# Editing a minibinder against a YlxR domain-containing protein

The target is a YlxR domain-containing protein, and the sequence used here may represent just one domain of it. Its binding site spans a stretch of β-structure, the adjoining loops and one side of a nearby helix.

Target sequence: MSGRTQARACPERTCVGCRERAAKSDLLRVVAIGDECVSDPRGTLPGRGAYVHPAVVCLDQAVRRRAFPRALRSAGALDTEGLRKTLAAPAEATP

Starting design, an 86-residue helical minibinder: EDAFLEGILRKYWKEFKALSKTLSFEQVMRRLMARIRPDVYRYLRREGVAKSEQRREARRLLRMLTSSFKRFYEVLQIQFRASNNQ

A model of the two together, with the target as the first chain:
């Protein structure tokens, strides 16, 4: 096996919705604050993060499995409505 | 000190989010600073920071808090615009 070089590994995380591994750059970081989830597309928000594919199907799976409270170490339920609306929105809003 | 900063963010989060729906970031922070600033000084006194250094340390912590709130403000604006389109 010597001499074969694999491509450099990108940082990977597991999507908490579909539970598949993906490159961190393909996933949306989510943090908890107060009693809600907030998307962190730039990765700059403070606190513990969880990762999910930026698709409503993966978000809904994560909600069904109560994955966000576990991954984010929240004592109670987390509101994900704003996050869902962000992911479900059409590309453009206003002129 | 990280725990203190996170605590401030949690303490004021609901008010910050509500104000951010209609006010500029500067307006929001002007309204919250009247309460955040006393919290910062109370923390510094509890931690034993010398009185002669408290103003400097408070300014440092307030700048860090403002930077964190600004990043949340930017994310919230994206979220609010998505909600308006639905």
């Amino acid at each position: 096996m010597s001499g074969r070089t694999q491509a450099r590994a990108c940082p990977e995380r597991t999507c908490v919705g579909c539970r598949e591994r993906a490159a961190k750059s393909d996933l949306l970081r989510v943090v908890a604050i107060g009693d809600e989830c907030v998307s962190d597309p730039r990765g700059t928000l403070p606190g513990r993060g969880a990762y999910v594919h930026p698709a409503v199907v993966c978000l809904d799976q994560a909600v069904r499995r109560r994955a966000f409270p576990r991954a984010l170490r929240s004592a109670g339920a987390l509101d994900t409505e704003g996050l869902r609306k962000t992911l479900a929105a059409p590309a453009e809003a206003t002129p | 000190e990280d725990a203190f900063l996170e605590g401030i963010l949690r303490k004021y989060w609901k008010e910050f989010k509500a104000l951010s729906k209609t006010l500029s970031f500067e307006q929001v922070m002007r309204r919250l600073m009247a309460r955040i600033r006393p919290d910062v000084y109370r923390y510094l006194r509890r931690e034993g920071v010398a009185k002669s250094e408290q103003r400097r340390e408070a300014r440092r912590l307030l700048r860090m808090l403002t930077s964190s709130f600004k990043r949340f403000y930017e994310v919230l604006q994206i979220q609010f615009r998505a909600s308006n389109n639905q």

All structures and binding outcomes here come from prediction rather than measurement.

At the start, helix 1 of the binder lays Trp13 over target Ile33, Glu36 and Val38, while its Lys14 and Lys17 pair with target Asp35 and Glu36. On helix 3, binder Phe72 meets a hydrophobic patch formed by target Val31, Ile33, Val38, Leu45 and Pro46. Each step edits the baseline, meaning the best design so far, and is judged against it.

## 1. K14Y

Benchmarked against the baseline, the K14Y variant ranks about equally for predicted binding. Binder Lys14 gives up its salt bridge to target Asp35, and the tyrosine only grazes Asp35 and Glu36. That ion pair apparently contributes little. The starting design remains the baseline.

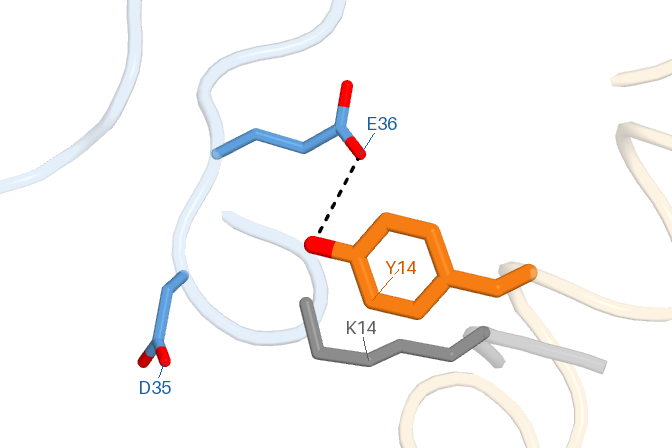
K14Y beside target Asp35 and Glu36, with the old side chain in gray, the new one in orange and target residues in blue. Throughout, dashed lines are the polar contacts of just the one model drawn; the discussion ignores those that don't recur across predictions.

## 2. R10S and P38R

Together, R10S and P38R are predicted to enhance affinity. On helix 1, Arg10 merely brushes target Ile33 and Gly34, whereas the short serine hydrogen-bonds to the Gly34 backbone. Binder position 38 makes no lasting target contact either way, though removing a proline could steady helix 2. Either edit may be responsible, and both are carried forward.

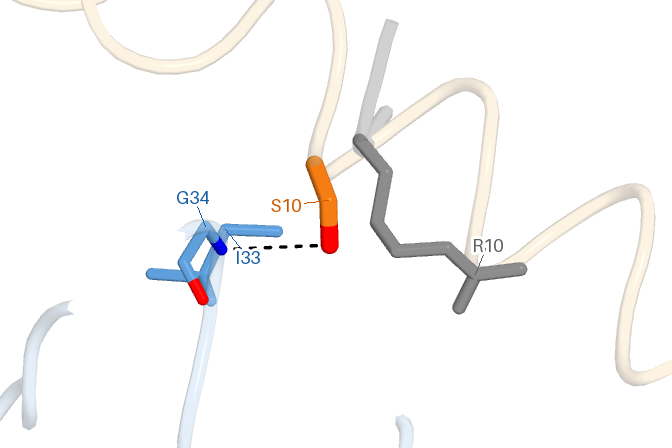
R10S next to target Ile33 and Gly34.

## 3. W13K, A18S and F72I

In the model, combining W13K, A18S and F72I probably impairs recognition severely. In the baseline, binder Trp13 covers target Ile33, Glu36 and Val38 and hydrogen-bonds to Glu36. Binder Phe72 occupies the hydrophobic patch, and Ala18 has no regular partner. The variant cannot be placed reliably on the target. Removing both aromatic rings may cost too much buried surface, but no edit is isolated, and none is kept.

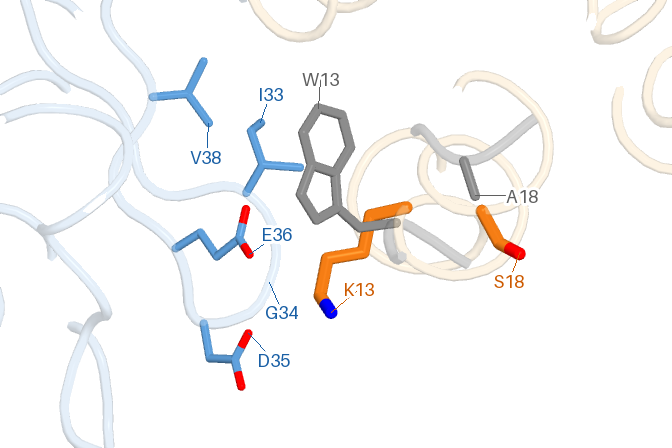
W13K and A18S with target Ile33, Gly34, Asp35, Glu36 and Val38.

## 4. R71V, V75I and I78S

At a glance, R71V, V75I and I78S seem binding-neutral in the prediction. Along helix 3, Val71 rests on target Leu45, which the arginine only skimmed, position 75 shifts from target Leu45 to Val38, and position 78 stays unengaged. Binder Leu5 and Gln79 gain contacts with target Pro46 and Gly82, but binder Phe72 loses target Val31 and Pro46. Gains and losses may cancel, and the baseline stands.

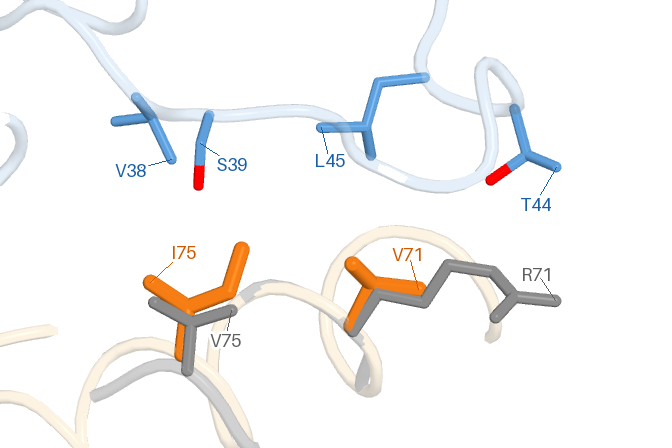
V75I and R71V with target Val38, Ser39, Thr44 and Leu45, the old binder superposed on the new pose.

## 5. R71Q and F72Y

Next come R71Q and F72Y, and the resulting binder is modelled to be about as tight as the baseline. Binder Gln71 gains a hydrogen bond to target Thr44. Binder Tyr72 keeps the phenylalanine's contacts with target Ile33 and Leu45, trading Val31 and Pro46 for Val38. The patch seems to accept a hydroxylated ring in this pairing, but neither edit is retained.

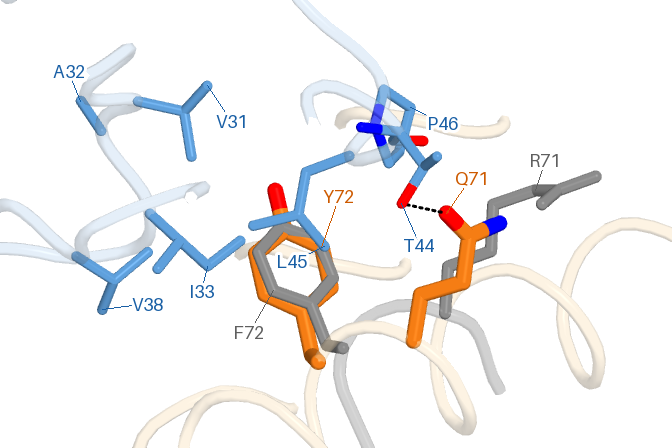
F72Y and R71Q among target Val31, Ile33, Val38, Thr44, Leu45 and Pro46.

## 6. R71E

With R71E, the binder is expected to hold the target more strongly. Binder Arg71 makes only glancing contact with target Thr44 and Leu45. Glutamate forms a salt bridge with target Arg42, hydrogen-bonds to Thr44 and lies against Leu45. A shorter side chain that accepts hydrogen bonds plausibly suits this loop better than a long cation near another arginine. R71E joins the baseline.

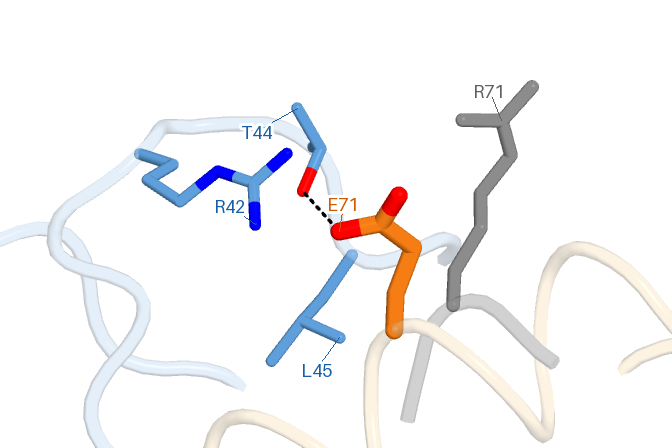
R71E with target Arg42, Thr44 and Leu45.

## 7. S10D

Set against the baseline, S10D ranks about the same for computed binding. Binder Ser10 now only grazes target Ile33 and Gly34, so its hydrogen bond seems to come and go between models. Aspartate makes that bond to the Gly34 backbone with no evident benefit, and serine stays.

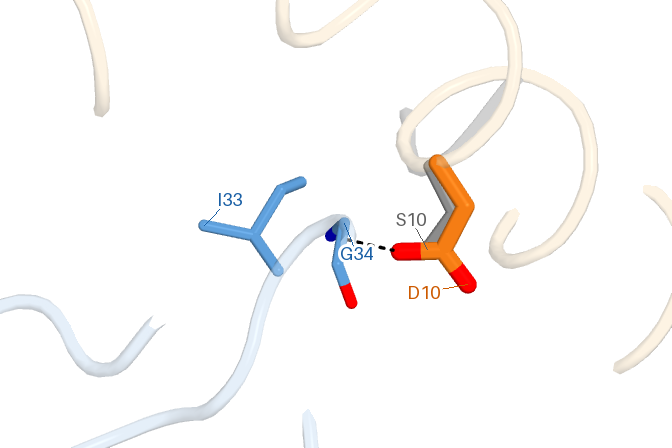
S10D beside target Ile33 and Gly34.

## 8. S10N, K17N and A82G

S10N, K17N and A82G together are predicted to reduce affinity sharply, and no dependable binding geometry emerges. K17N removes the charge that pairs with target Glu36. Binder Ser10 lightly touches target Ile33 and Gly34, as binder Ala82 does target Lys85 and Ala89. The missing salt bridge could matter, as could a helix-loosening glycine, but their effects cannot be separated. The baseline is unchanged.

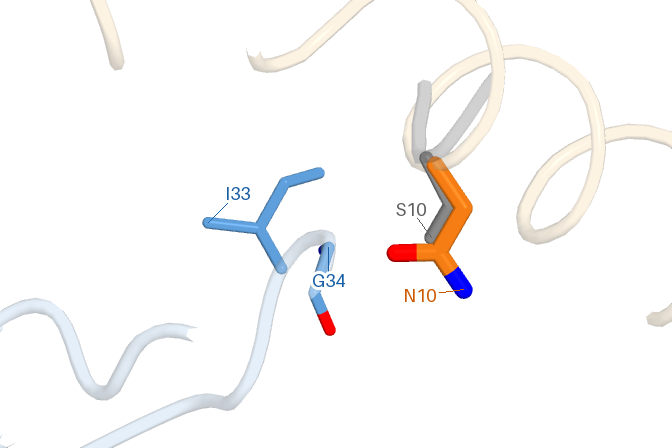
S10N near target Ile33 and Gly34, the variant superposed on the earlier design's pose.

## 9. E71Q

According to the model, E71Q probably leaves recognition intact. The glutamate's salt bridge to target Arg42 and hydrogen bond to Thr44 give way to a hydrogen bond with Asp40 and packing against Arg42 and Leu45. Elsewhere, helix 3 gains contacts with target Gly82 and Thr86 and sheds some with Val31 and Val38. A negative charge thus appears dispensable here, given similar size and polarity. The baseline keeps Glu71.

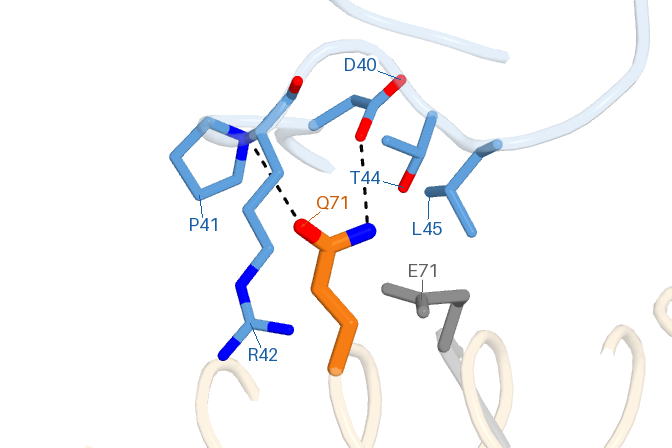
E71Q with target Asp40, Pro41, Arg42, Thr44 and Leu45.

## 10. F72Y, E74D and Q79R

The computed verdict on F72Y, E74D and Q79R is that they seem to hurt binding badly. In the baseline, binder Phe72 sits on the hydrophobic patch, Glu74 pairs with target Arg42, and Gln79 lies against target Gly82. The variant has no trustworthy placement. Since Tyr72 is tolerated in step 5, suspicion falls on the shortened acid or the bulky arginine, although the background differs. All three edits are dropped.

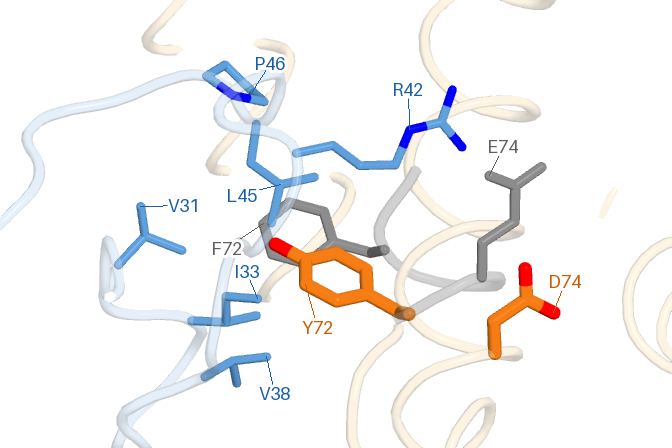
F72Y and E74D with target Val31, Ile33, Val38, Arg42, Leu45 and Pro46.

## 11. F72H

Given F72H alone, the binder is expected to bind far less strongly. Binder Phe72 nestles among target Val31, Ile33, Val38 and Leu45, and with histidine the model finds no convincing complex. The more polar imidazole is presumably costly to bury among these aliphatic side chains. Phenylalanine stays in the baseline.

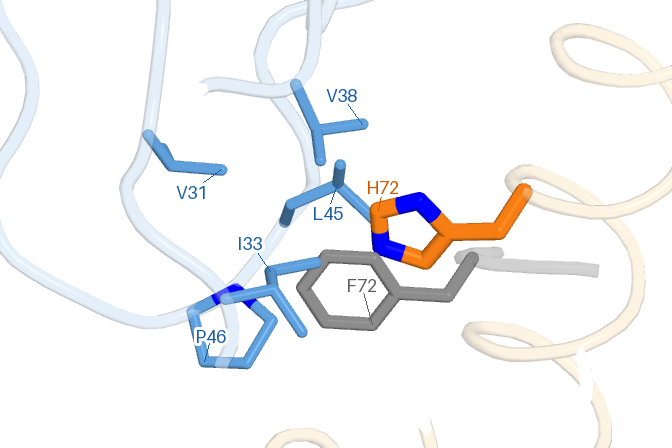
F72H amid target Val31, Ile33, Val38, Leu45 and Pro46.

## 12. E71Y

Here the edit is E71Y, and the result is predicted to be a much looser binder. The glutamate that engages target Arg42, Thr44 and Leu45 is gone, and the variant's position is too uncertain to read contacts from. Because neutral glutamine is tolerated, the ring's bulk and rigidity are likelier causes than the lost charge. Binder Glu71 is retained.

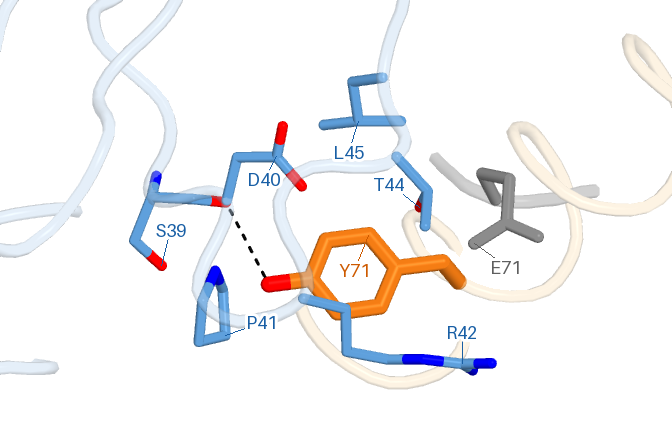
E71Y beside target Ser39, Asp40, Pro41, Arg42, Thr44 and Leu45.

## 13. K14R and E71Q

Compared with the baseline, the variant carrying K14R and E71Q ranks level for predicted binding. Neither residue at binder position 14 engages the target consistently. Binder Gln71 loses the salt bridge but leans on target Arg42 and hydrogen-bonds to its backbone and to Thr44, again apparently substituting for glutamate. Other contacts grow at target Pro46 and Thr86 and recede at Val31 and Val38. Neither edit is adopted.

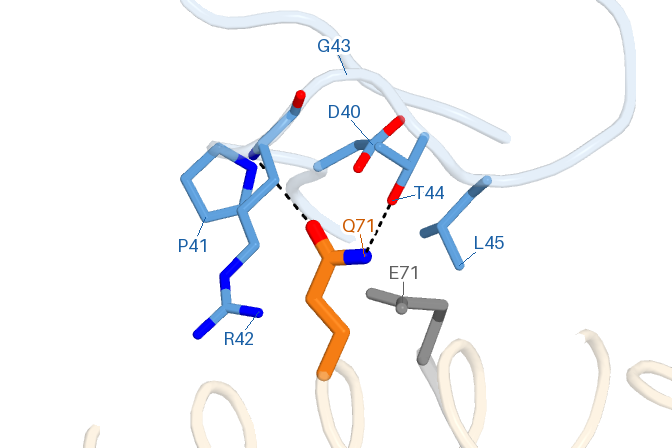
E71Q with the target residues from Asp40 to Leu45.

## 14. E6H

E6H is predicted to enhance affinity greatly. Near the start of helix 1, binder Glu6 rests only on target Gly47. Histidine lies against both Pro46 and Gly47 and hydrogen-bonds to the backbone of target Ala32. A flat ring with a polar edge seems well matched to this spot, where it can cover the proline and glycine while reaching across to the strand.

Its neighbours also engage: binder Asp2 and Leu5 settle against target Pro46, and Asp2 hydrogen-bonds to the target Gly47 backbone. These gains apparently outweigh the contacts that binder Phe72 and Val75 lose with target Val31 and Val38, respectively. E6H is carried forward.

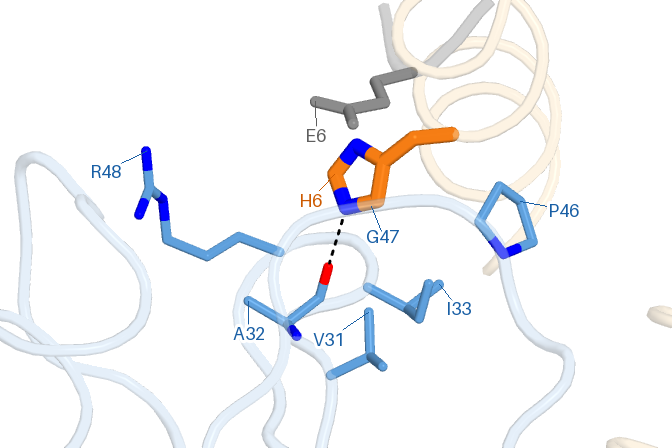
E6H with target Val31, Ala32, Ile33, Pro46, Gly47 and Arg48.

## 15. H6Y, W13Y and F72I

By the model's account, H6Y, W13Y and F72I together probably enhance recognition. Binder Tyr6 preserves the histidine's contacts, including the backbone hydrogen bond, and extends its packing to target Val31 and Ala32. Binder Tyr13 keeps the tryptophan's partners and its hydrogen bond to target Glu36, and adds Gly34. Binder Ile72 holds target Ile33 and Leu45 but releases Val38. Meanwhile, binder Lys17 packs more closely with target Glu36, and binder Ser10 loses its bond to target Gly34.

The credit belongs to the set, and all three edits enter the baseline. F72I also appears in step 3, so isoleucine is acceptable at that position in at least some company.

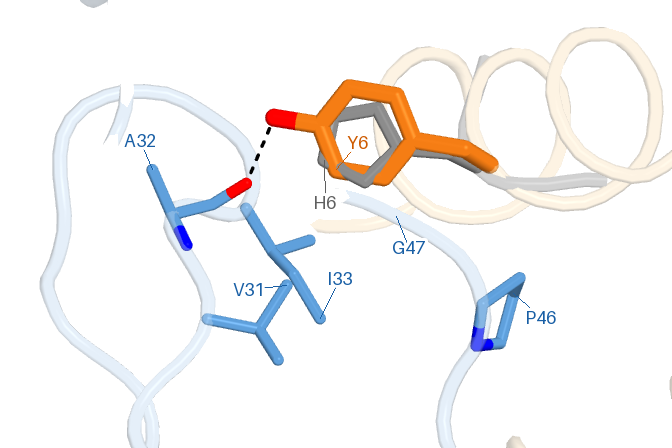
H6Y with target Val31, Ala32, Ile33, Pro46 and Gly47.

## 16. D2E and Y6H

D2E with Y6H looks binding-neutral in the calculation. Binder Glu2 keeps the aspartate's contact with target Pro46 and its bond to the Gly47 backbone, adding some packing there. Binder His6 gives up packing with target Val31 and Ala32 but retains the hydrogen bond, and binder Ser10 regains its bond to target Gly34. Either ring seems serviceable at position 6, unless D2E masks a difference. The baseline keeps Asp2 and Tyr6.

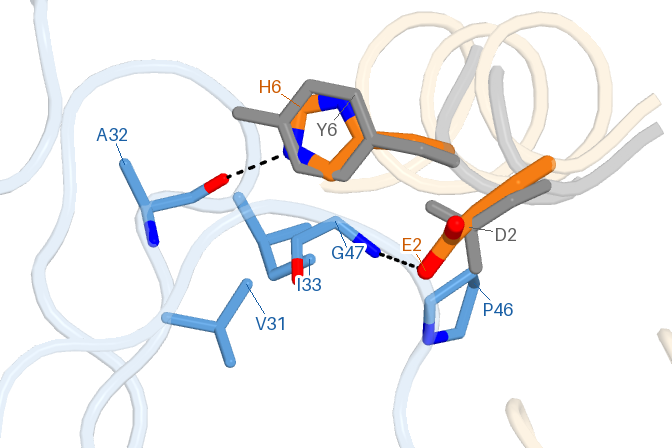
Y6H and D2E beside target Val31, Ala32, Ile33, Pro46 and Gly47.

## 17. Y13I and I72H

Y13I and I72H are evaluated together, and the modelled binder is looser than the baseline. Binder Ile13 reaches only target Ile33, losing Gly34, Glu36 and Val38 along with the hydrogen bond. Binder His72 touches target Val38 in place of Ile33 and Leu45. Binder Lys17 also loses its packing with target Glu36, while binder Gln79 gains a hydrogen bond to target Thr86. Thinner coverage of the strands and a polar ring on the hydrophobic patch could both contribute. Neither edit is kept.

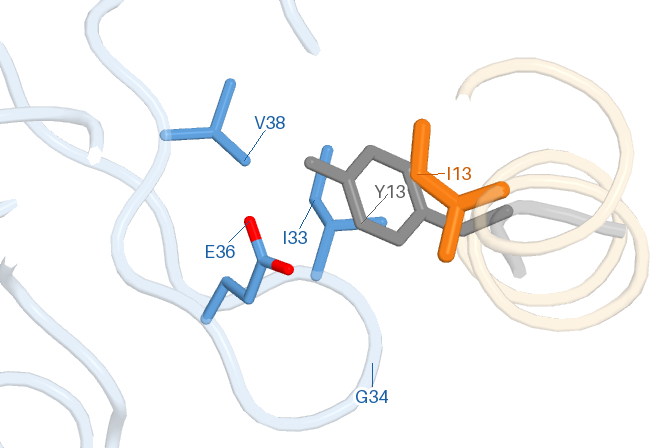
Y13I with target Ile33, Gly34, Glu36 and Val38.

## 18. L9F, S10T and I78L

If the binder takes L9F, S10T and I78L, it is expected to bind far less strongly. Yet binder position 9 still meets target Ile33 and Pro46, position 10 still skims target Ile33 and Gly34, and position 78 still rests on target Thr86. Binder Tyr6 does lose target Val31, perhaps through crowding by the new phenylalanine, but the contacts do not explain so large a drop. The baseline stands.

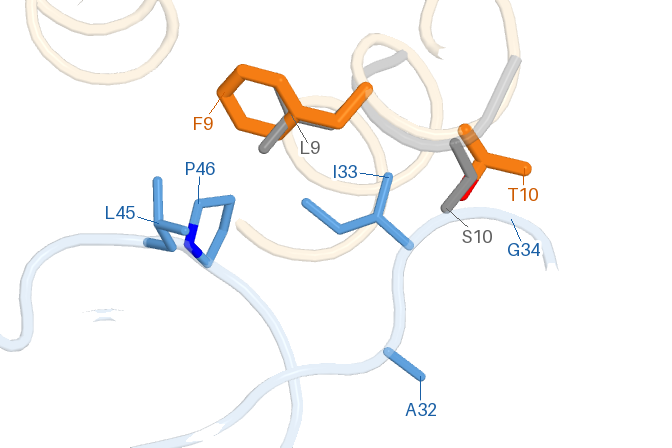
L9F and S10T near target Ala32, Ile33, Gly34, Leu45 and Pro46.

## The final design and what the target wants

The best design overall comes from step 15 and ranks far above the start in predicted binding. Its net edits are E6Y, R10S, W13Y, P38R, R71E and F72I, and its interface is modelled with confidence.

Final design: EDAFLYGILSKYYKEFKALSKTLSFEQVMRRLMARIRRDVYRYLRREGVAKSEQRREARRLLRMLTSSFKEIYEVLQIQFRASNNQ

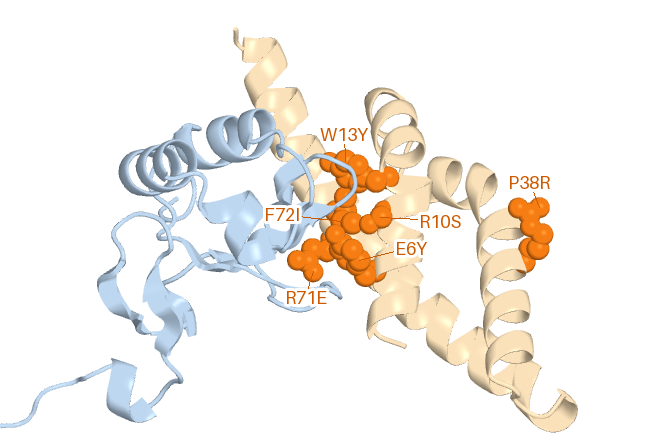
The whole final complex, with the target in pale blue, the binder in pale orange and side chains that differ from the start as orange spheres.

On binder helix 1, the predictions favor rings that can also hydrogen-bond. Histidine or tyrosine at position 6 covers target Pro46 and Gly47 and bonds to the Ala32 backbone. Tyrosine or tryptophan at position 13 spans target Ile33 and Val38 and bonds to Glu36. In support, binder Asp2, Leu5 and Leu9 gather around target Pro46, and binder Lys17 pairs with target Glu36, while position 14 tolerates change.

On helix 3, they favor glutamate or glutamine at position 71, facing the target loop around Arg42 and Thr44. Position 72 calls for a largely hydrophobic side chain, such as phenylalanine or the final design's isoleucine, against target Ile33 and Leu45. Further along, binder Val75 meets target Pro41, and binder Ile78, Gln79 and Ser83 reach the target helix.

The clearest things to avoid are tyrosine at binder position 71 and histidine at 72, each predicted to be very damaging alone. Lysine or isoleucine at 13, phenylalanine at 9, asparagine at 17, aspartate at 74, arginine at 79 and glycine at 82 also deserve caution, though the evidence against them comes only from combined edits.